The binder covers a patch of a Hahella protein annotated as a histone acetyltransferase HPA2-related acetyltransferase. The patch takes in the target's N-terminal helix and the neighboring strands, where small and nonpolar side chains lie among charged ones.

Target sequence: MNDASLAAQLQRIFDDEIPLTRAMALRVDQYDGQALALSAPLANNINDKATAFGGSLYSMCVLSGWGLLTLTLKSHDLKGDIVIQDSQIQFLKPLRDKRLTVRCAFAEPRQVEEFINAYQQRGKARRELVAEILAGGETAVRFTGRYVALKAD

Starting binder, a helical miniprotein: SLERLVELLRERADEFAALGLDVAFLLNILGYDPFRAASASSRRATLGSLEEIYARFERAMRAEGIPEETIARFREIFEEIAAELRSDPRFQ

The predicted pose of the binder on its target:
Amino acid sequence: MNDASLAAQLQRIFDDEIPLTRAMALRVDQYDGQALALSAPLANNINDKATAFGGSLYSMCVLSGWGLLTLTLKSHDLKGDIVIQDSQIQFLKPLRDKRLTVRCAFAEPRQVEEFINAYQQRGKARRELVAEILAGGETAVRFTGRYVALKAD
Amino acid sequence: SLERLVELLRERADEFAALGLDVAFLLNILGYDPFRAASASSRRATLGSLEEIYARFERAMRAEGIPEETIARFREIFEEIAAELRSDPRFQ
């Protein structure tokens, strides 16, 4: 399955299996095997101060890492459950952009193979991922999440 | 611009979904990445570029085995988007 078909598959997972993402109007923008970008309109994710709601920003960050690892397994024809163990988030700037965009990526290409090999050998794998949301080209949110892939039952 | 094309594709998401097409597929074929610098690849498309963009979509849909009648309906929607883009002075 190519990257474009995998991106479409992730969108269907959000729409069909994670109802909050419909309320957020969350969209998959790009997947290239190393990184995932998601976006959502500010209008669905606005707070009482006309800036982006922190809960939505956290959810976008969590889901960007969750989605990246989910597609990493699917691209290798593997099944598994991705769960987040813990995370840190920094809200560095308010966001007023009409469209909110998050990007999560493996720090290095070899980490993809390390993650897959660990999962195949031990039935589980862990990966720390960094996600960012930009405002005007500068980092507005920095997120770090530790994820675990486990065999599905 | 590429941003305007992406916006119009998103506005038509329900029409594409009715055909069994997801906007995520289309954006991925475009190589759209809002985090990458606004490079030459992100610059304003021309009429000739819109024809090249459509050809990329058509080739990708055929490679995935999408039926020709679905591709024909996609073409109709894309021509409406293209017409709207051509009428925008900032796009030309």

All structures and binding effects here come from a model, and experiments might show otherwise. Every mutation is in the binder, and each mutant is built on and compared with the incumbent, the best design so far.

## Mutant 1

What does A24L/N28G do in helix 2?

Prediction: A large loss, with no reliable binding pose. In the incumbent, Ala24 rests against target Ala7 and Val28, while Asn28 hydrogen-bonds to target Gln30 and the Tyr31 backbone. Leucine may crowd the first site, and glycine cannot supply those side-chain bonds; either could be responsible.

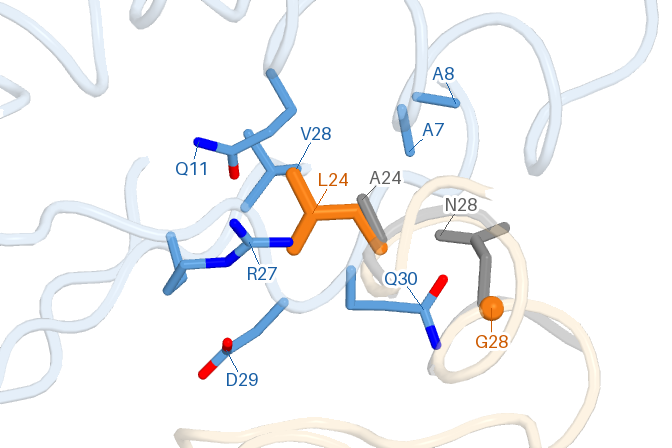
A24L/N28G laid onto the incumbent's pose near target Ala7, Val28 and Gln30, with old side chains gray, new ones orange and target residues blue. Here and below, any dashes link polar atoms that lie close in one sampled model; the text goes by what most predictions agree on, which may be fewer bonds.

## Mutant 2

How does A24K/F35I, spanning helices 2 and 3, fare?

Prediction: It ranks far lower, and the model cannot place it with confidence. Lysine brings length and charge to Ala24's small nonpolar contact. Isoleucine removes the Phe35 ring, which lies across target Thr101, Val102, Arg103, Glu132 and Leu134. Their effects cannot be separated.

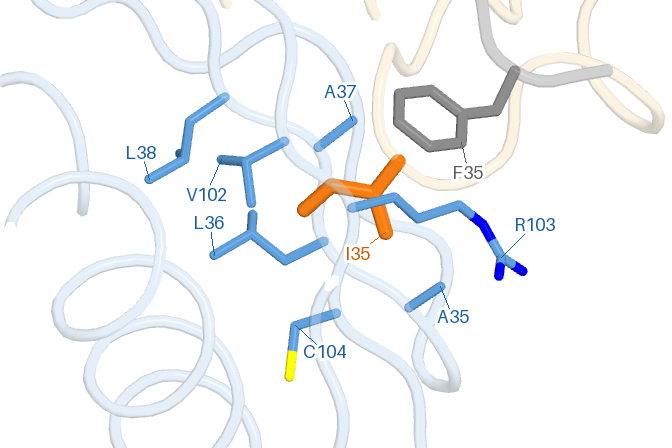
F35I overlaid on the incumbent's pose beside target Val102 and Arg103.

## Mutant 3

What happens with N28D alone?

Prediction: Predicted affinity decreases sharply, and no dependable pose emerges. Aspartate has nearly asparagine's shape, but it is negative and cannot donate a hydrogen bond. Binder Asn28 probably needs its neutral amide to engage target Gln30 and the Tyr31 backbone, especially with target Asp3 and Asp29 nearby.

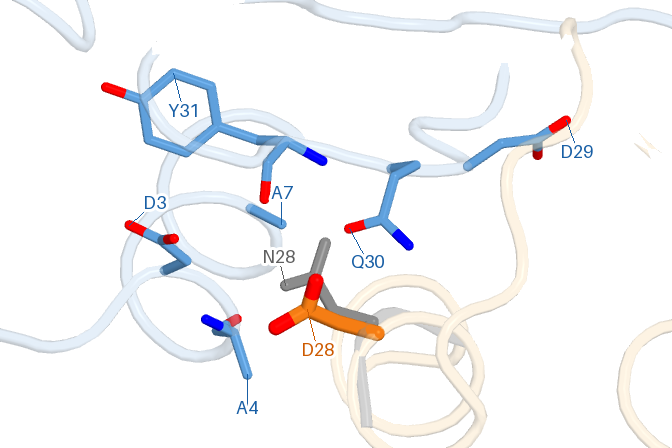
N28D superimposed on the incumbent's pose among target Asp3, Asp29, Gln30 and Tyr31.

## Mutant 4

What is the effect of R10S in helix 1?

Prediction: It ranks about level, so the incumbent stays. Arg10 gives up a salt bridge to target Asp29 and a hydrogen bond to target Ser39, but also its closeness to the like-charged target Arg99. Ser10 hydrogen-bonds to target Arg27, and binder Asp22 gains a salt bridge to target Arg12. These changes may roughly cancel.

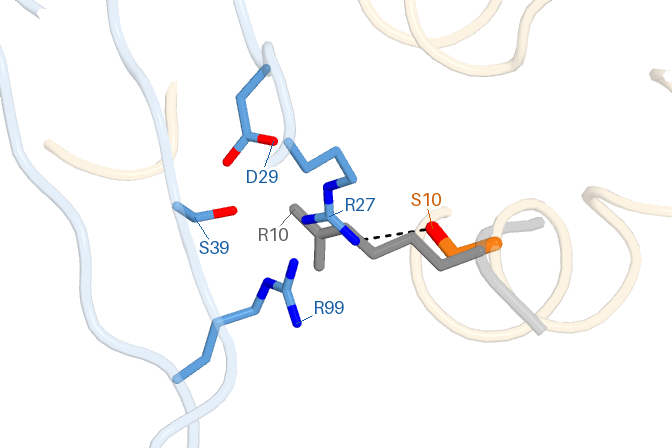
R10S with target Arg27, Asp29, Ser39 and Arg99.

## Mutant 5

What comes of exchanging aromatics with Y32F/F35Y?

Prediction: The predicted effect is negative. In the loop, Phe32 keeps the backbone hydrogen bond to target Gln30 but loses Tyr32's packing against target Asp29. Tyr35 adds hydrogen bonds to the backbone of the target's strands, yet extra bonds need not help: burying a polar group also costs its contact with water.

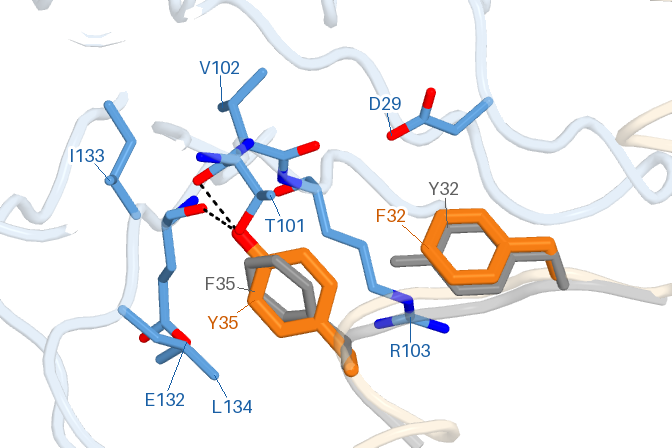
Y32F/F35Y near target Asp29, Thr101, Arg103 and Glu132.

## Mutant 6

How does A17R/I29V, in helices 1 and 2, compare?

Prediction: Predicted affinity increases, making this the incumbent. Ala17 has no lasting target contact, whereas Arg17 reaches target Asp15 for a salt bridge, despite approaching target Arg27. Val29 only grazes target Ala4, against which Ile29 packs, and binder Asn28 gains contact with target Asp3. The salt bridge is a plausible cause, though neither mutation is tested alone.

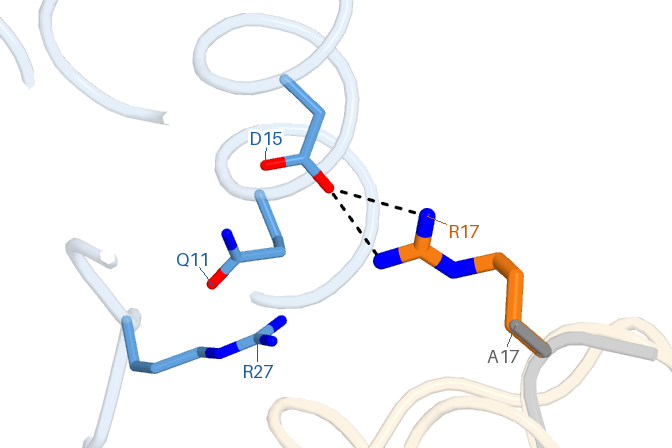
A17R with target Gln11, Asp15 and Arg27.

## Mutant 7

What does L21I do in the loop after helix 1?

Prediction: It ranks higher and is carried forward. Leu21 makes no steady contact, and Ile21 merely brushes target Arg12. Next door, however, binder Asp22 now packs against Arg12 and forms a salt bridge with it, while binder Arg17 escapes target Arg27. Isoleucine's branching may help indirectly by repositioning the loop.

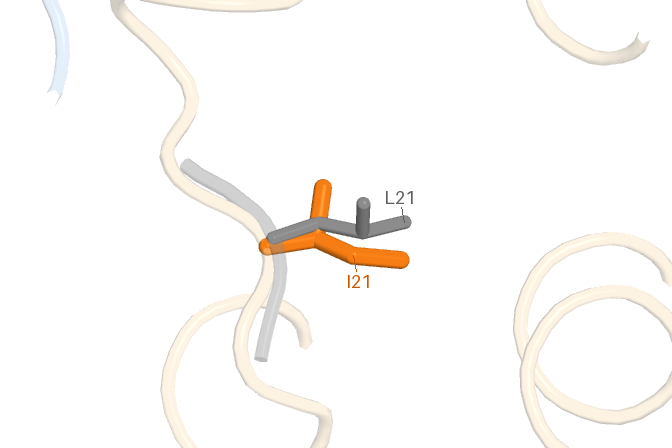
L21I, with no target residue close enough to draw.

## Mutant 8

What follows from D22Y in the same loop?

Prediction: The predicted effect is strongly negative, with the pose left uncertain. Asp22 sits against target Ala8 and pairs with target Arg12. Tyrosine removes the charge and adds a bulky ring, so this spot appears to suit a short acidic side chain.

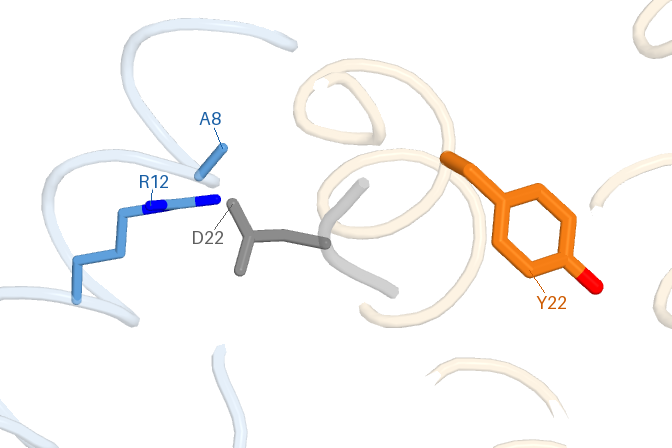
D22Y laid onto the incumbent's pose beside target Ala8 and Arg12.

## Mutant 9

Where does N28Y/F35M rank?

Prediction: Far lower, without a trustworthy pose. Tyrosine is probably too large for the space where Asn28 meets target Ala4, Gln30 and Tyr31. Flexible methionine may also cover the target's strands less well than Phe35's flat ring.

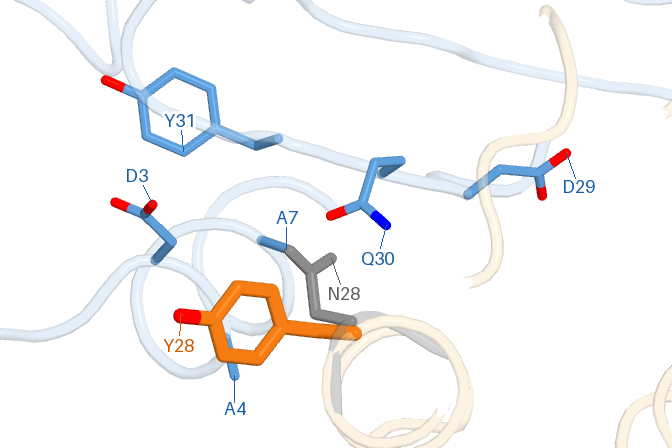
N28Y overlaid on the incumbent's pose near target Ala4, Gln30 and Tyr31.

## Mutant 10

And F35Y by itself?

Prediction: Predicted affinity is lower. Tyr35 still packs against target Arg103 and Leu134 but loses Phe35's contacts with target Thr101 and Val102. Both Tyr35 mutants fall behind, with or without new hydrogen bonds, suggesting that this site accommodates the hydroxyl poorly.

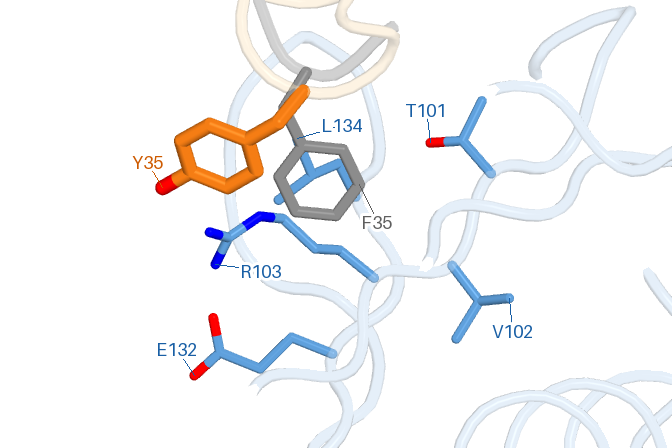
F35Y among target Thr101, Val102, Arg103 and Leu134.

## Mutant 11

What do the aliphatic substitutions A24I/Y32L bring?

Prediction: A steep loss, and no convincing placement on the target. Isoleucine may hold helix 2 away from target Ala7 and Val28, while leucine removes the ring that lies against target Asp29. Either or both could matter.

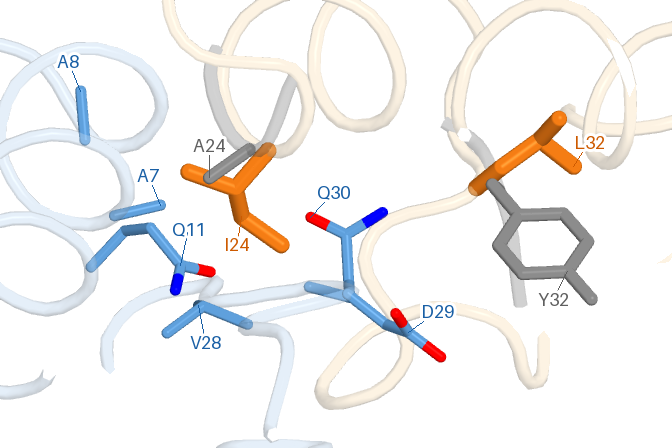
A24I/Y32L superimposed on the incumbent's pose near target Ala7, Val28 and Asp29.

## Mutant 12

How does helix 2 respond to A24S/F25K?

Prediction: Predicted affinity decreases greatly, and the pose is unresolved. Serine is small but adds polarity against target Ala7 and Val28. Lysine replaces the Phe25 ring covering target Ala4. Together they probably spoil a nonpolar contact surface.

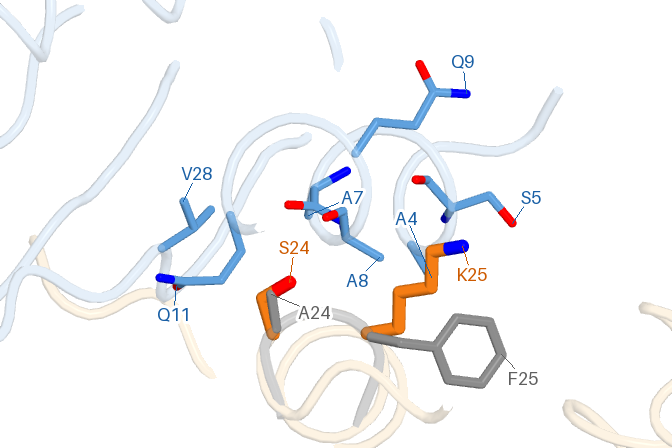
A24S/F25K laid onto the incumbent's pose by target Ala4, Ala7 and Val28.

## Mutant 13

What about D22H/E64R, in the loop and helix 4?

Prediction: This mutant ranks much lower and lacks a reliable pose. Histidine, like tyrosine, removes the charge that pairs Asp22 with target Arg12. Arginine may also disrupt Glu64's hydrogen bonds to target Asn2 and Ser5.

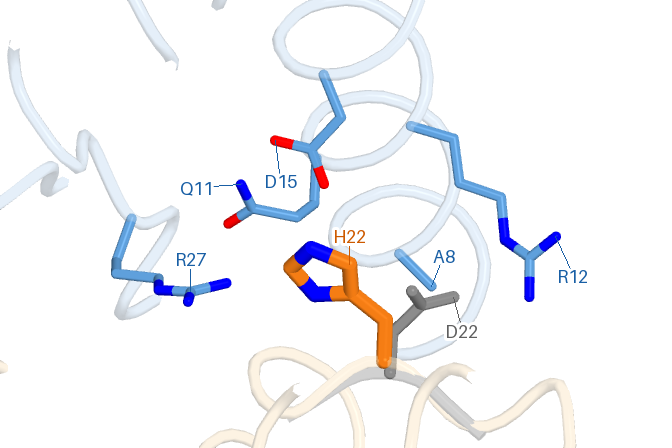
D22H overlaid on the incumbent's pose near target Ala8, Arg12 and Asp15.

## Mutant 14

What results from R17A/E64K?

Prediction: Predicted affinity is much lower, with no settled pose. Ala17 forfeits the salt bridge to target Asp15, and Lys64 reverses the charge facing target Asn2 and Ser5. The starting design docks with Ala17, which casts suspicion on the lysine without isolating it.

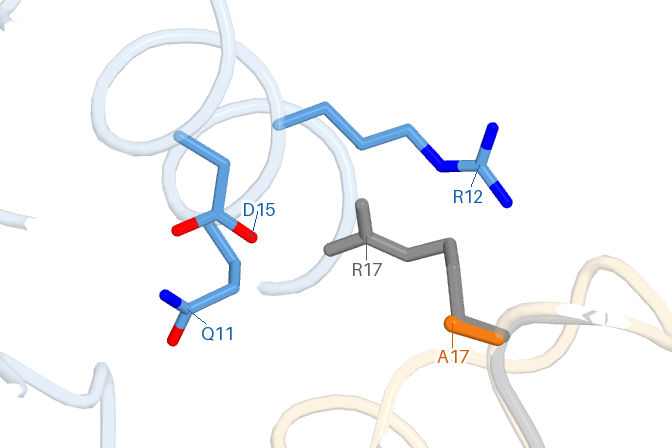
R17A superimposed on the incumbent's pose with target Gln11, Arg12 and Asp15.

## Mutant 15

What does V29L/A38I do in helices 2 and 3?

Prediction: A loss. Leu29 packs more fully against target Ala4 than valine does, and Ile38 just reaches target Arg103, where alanine makes no steady contact. Binder Arg17 even gains a salt bridge to target Asp16. These added contacts do not explain the decline.

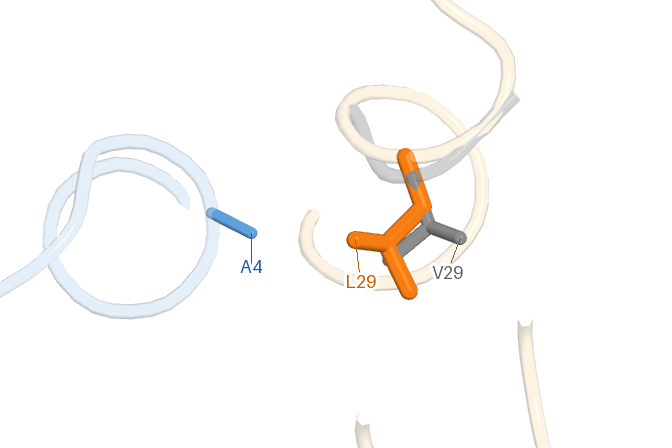
V29L beside target Ala4.

## Mutant 16

How does L19V/E64Q, in helices 1 and 4, turn out?

Prediction: The predicted effect is positive, and this becomes the incumbent. Neither Leu19 nor Val19 makes steady target contact. Gln64 keeps the hydrogen bond to target Ser5 but drops the one to target Asn2. The contacts offer no clear explanation; removing a charge or adjusting the binder's own packing might contribute.

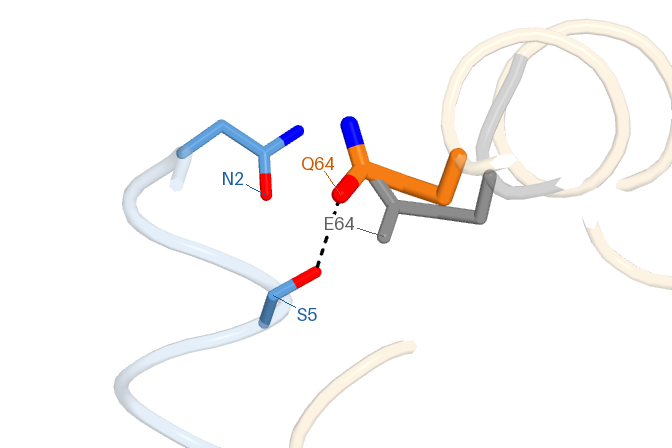
E64Q with target Asn2 and Ser5.

## Mutant 17

What is the outcome of R10E/V29T?

Prediction: A large loss, with no credible pose. Glu10 would face target Asp29 with a like charge, and Thr29 adds a hydroxyl near target Ala4. Since serine is tolerated at binder position 10, repulsion seems likelier than simply missing the arginine, though threonine may share the blame.

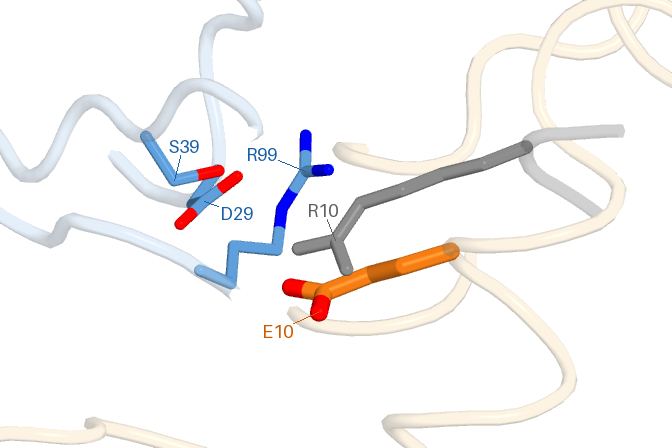
R10E near target Asp29, Ser39 and Arg99.

## What the predictions favor

The best design is mutant 16, which carries A17R/L19V/L21I/I29V/E64Q. It ranks far higher than the starting binder, and its interface is modelled with confidence.

Final sequence: SLERLVELLRERADEFRAVGIDVAFLLNVLGYDPFRAASASSRRATLGSLEEIYARFERAMRAQGIPEETIARFREIFEEIAAELRSDPRFQ

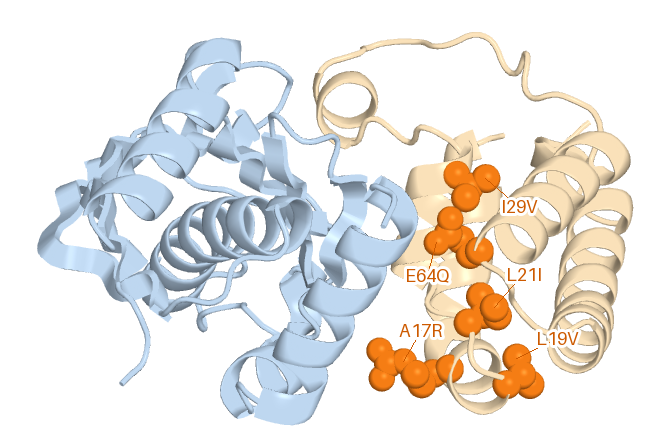
The final complex, with the target pale blue, the binder pale orange and side chains that differ from the start as orange spheres.

Single mutations give the clearest guidance. The predictions favor a neutral amide at binder position 28 for target Gln30 and the Tyr31 backbone, and a short acid at 22 for target Arg12, with isoleucine beside it at 21. At 35 they favor phenylalanine, lying across target Thr101, Val102, Arg103 and Leu134. Avoid aspartate at 28 and tyrosine at 22 or 35.

Paired mutations give more tentative advice. Keep binder Ala24 small and nonpolar against target Ala7 and Val28, and retain the rings of Phe25 and Tyr32 over target Ala4 and Asp29. Binder Arg17 facing target Asp15 and Gln64 facing target Ser5 both accompany predicted gains, as do valines at 19 and 29. Position 10 accepts arginine or serine, but a negative charge there, or a positive one at 64, appears only in mutants with large predicted losses.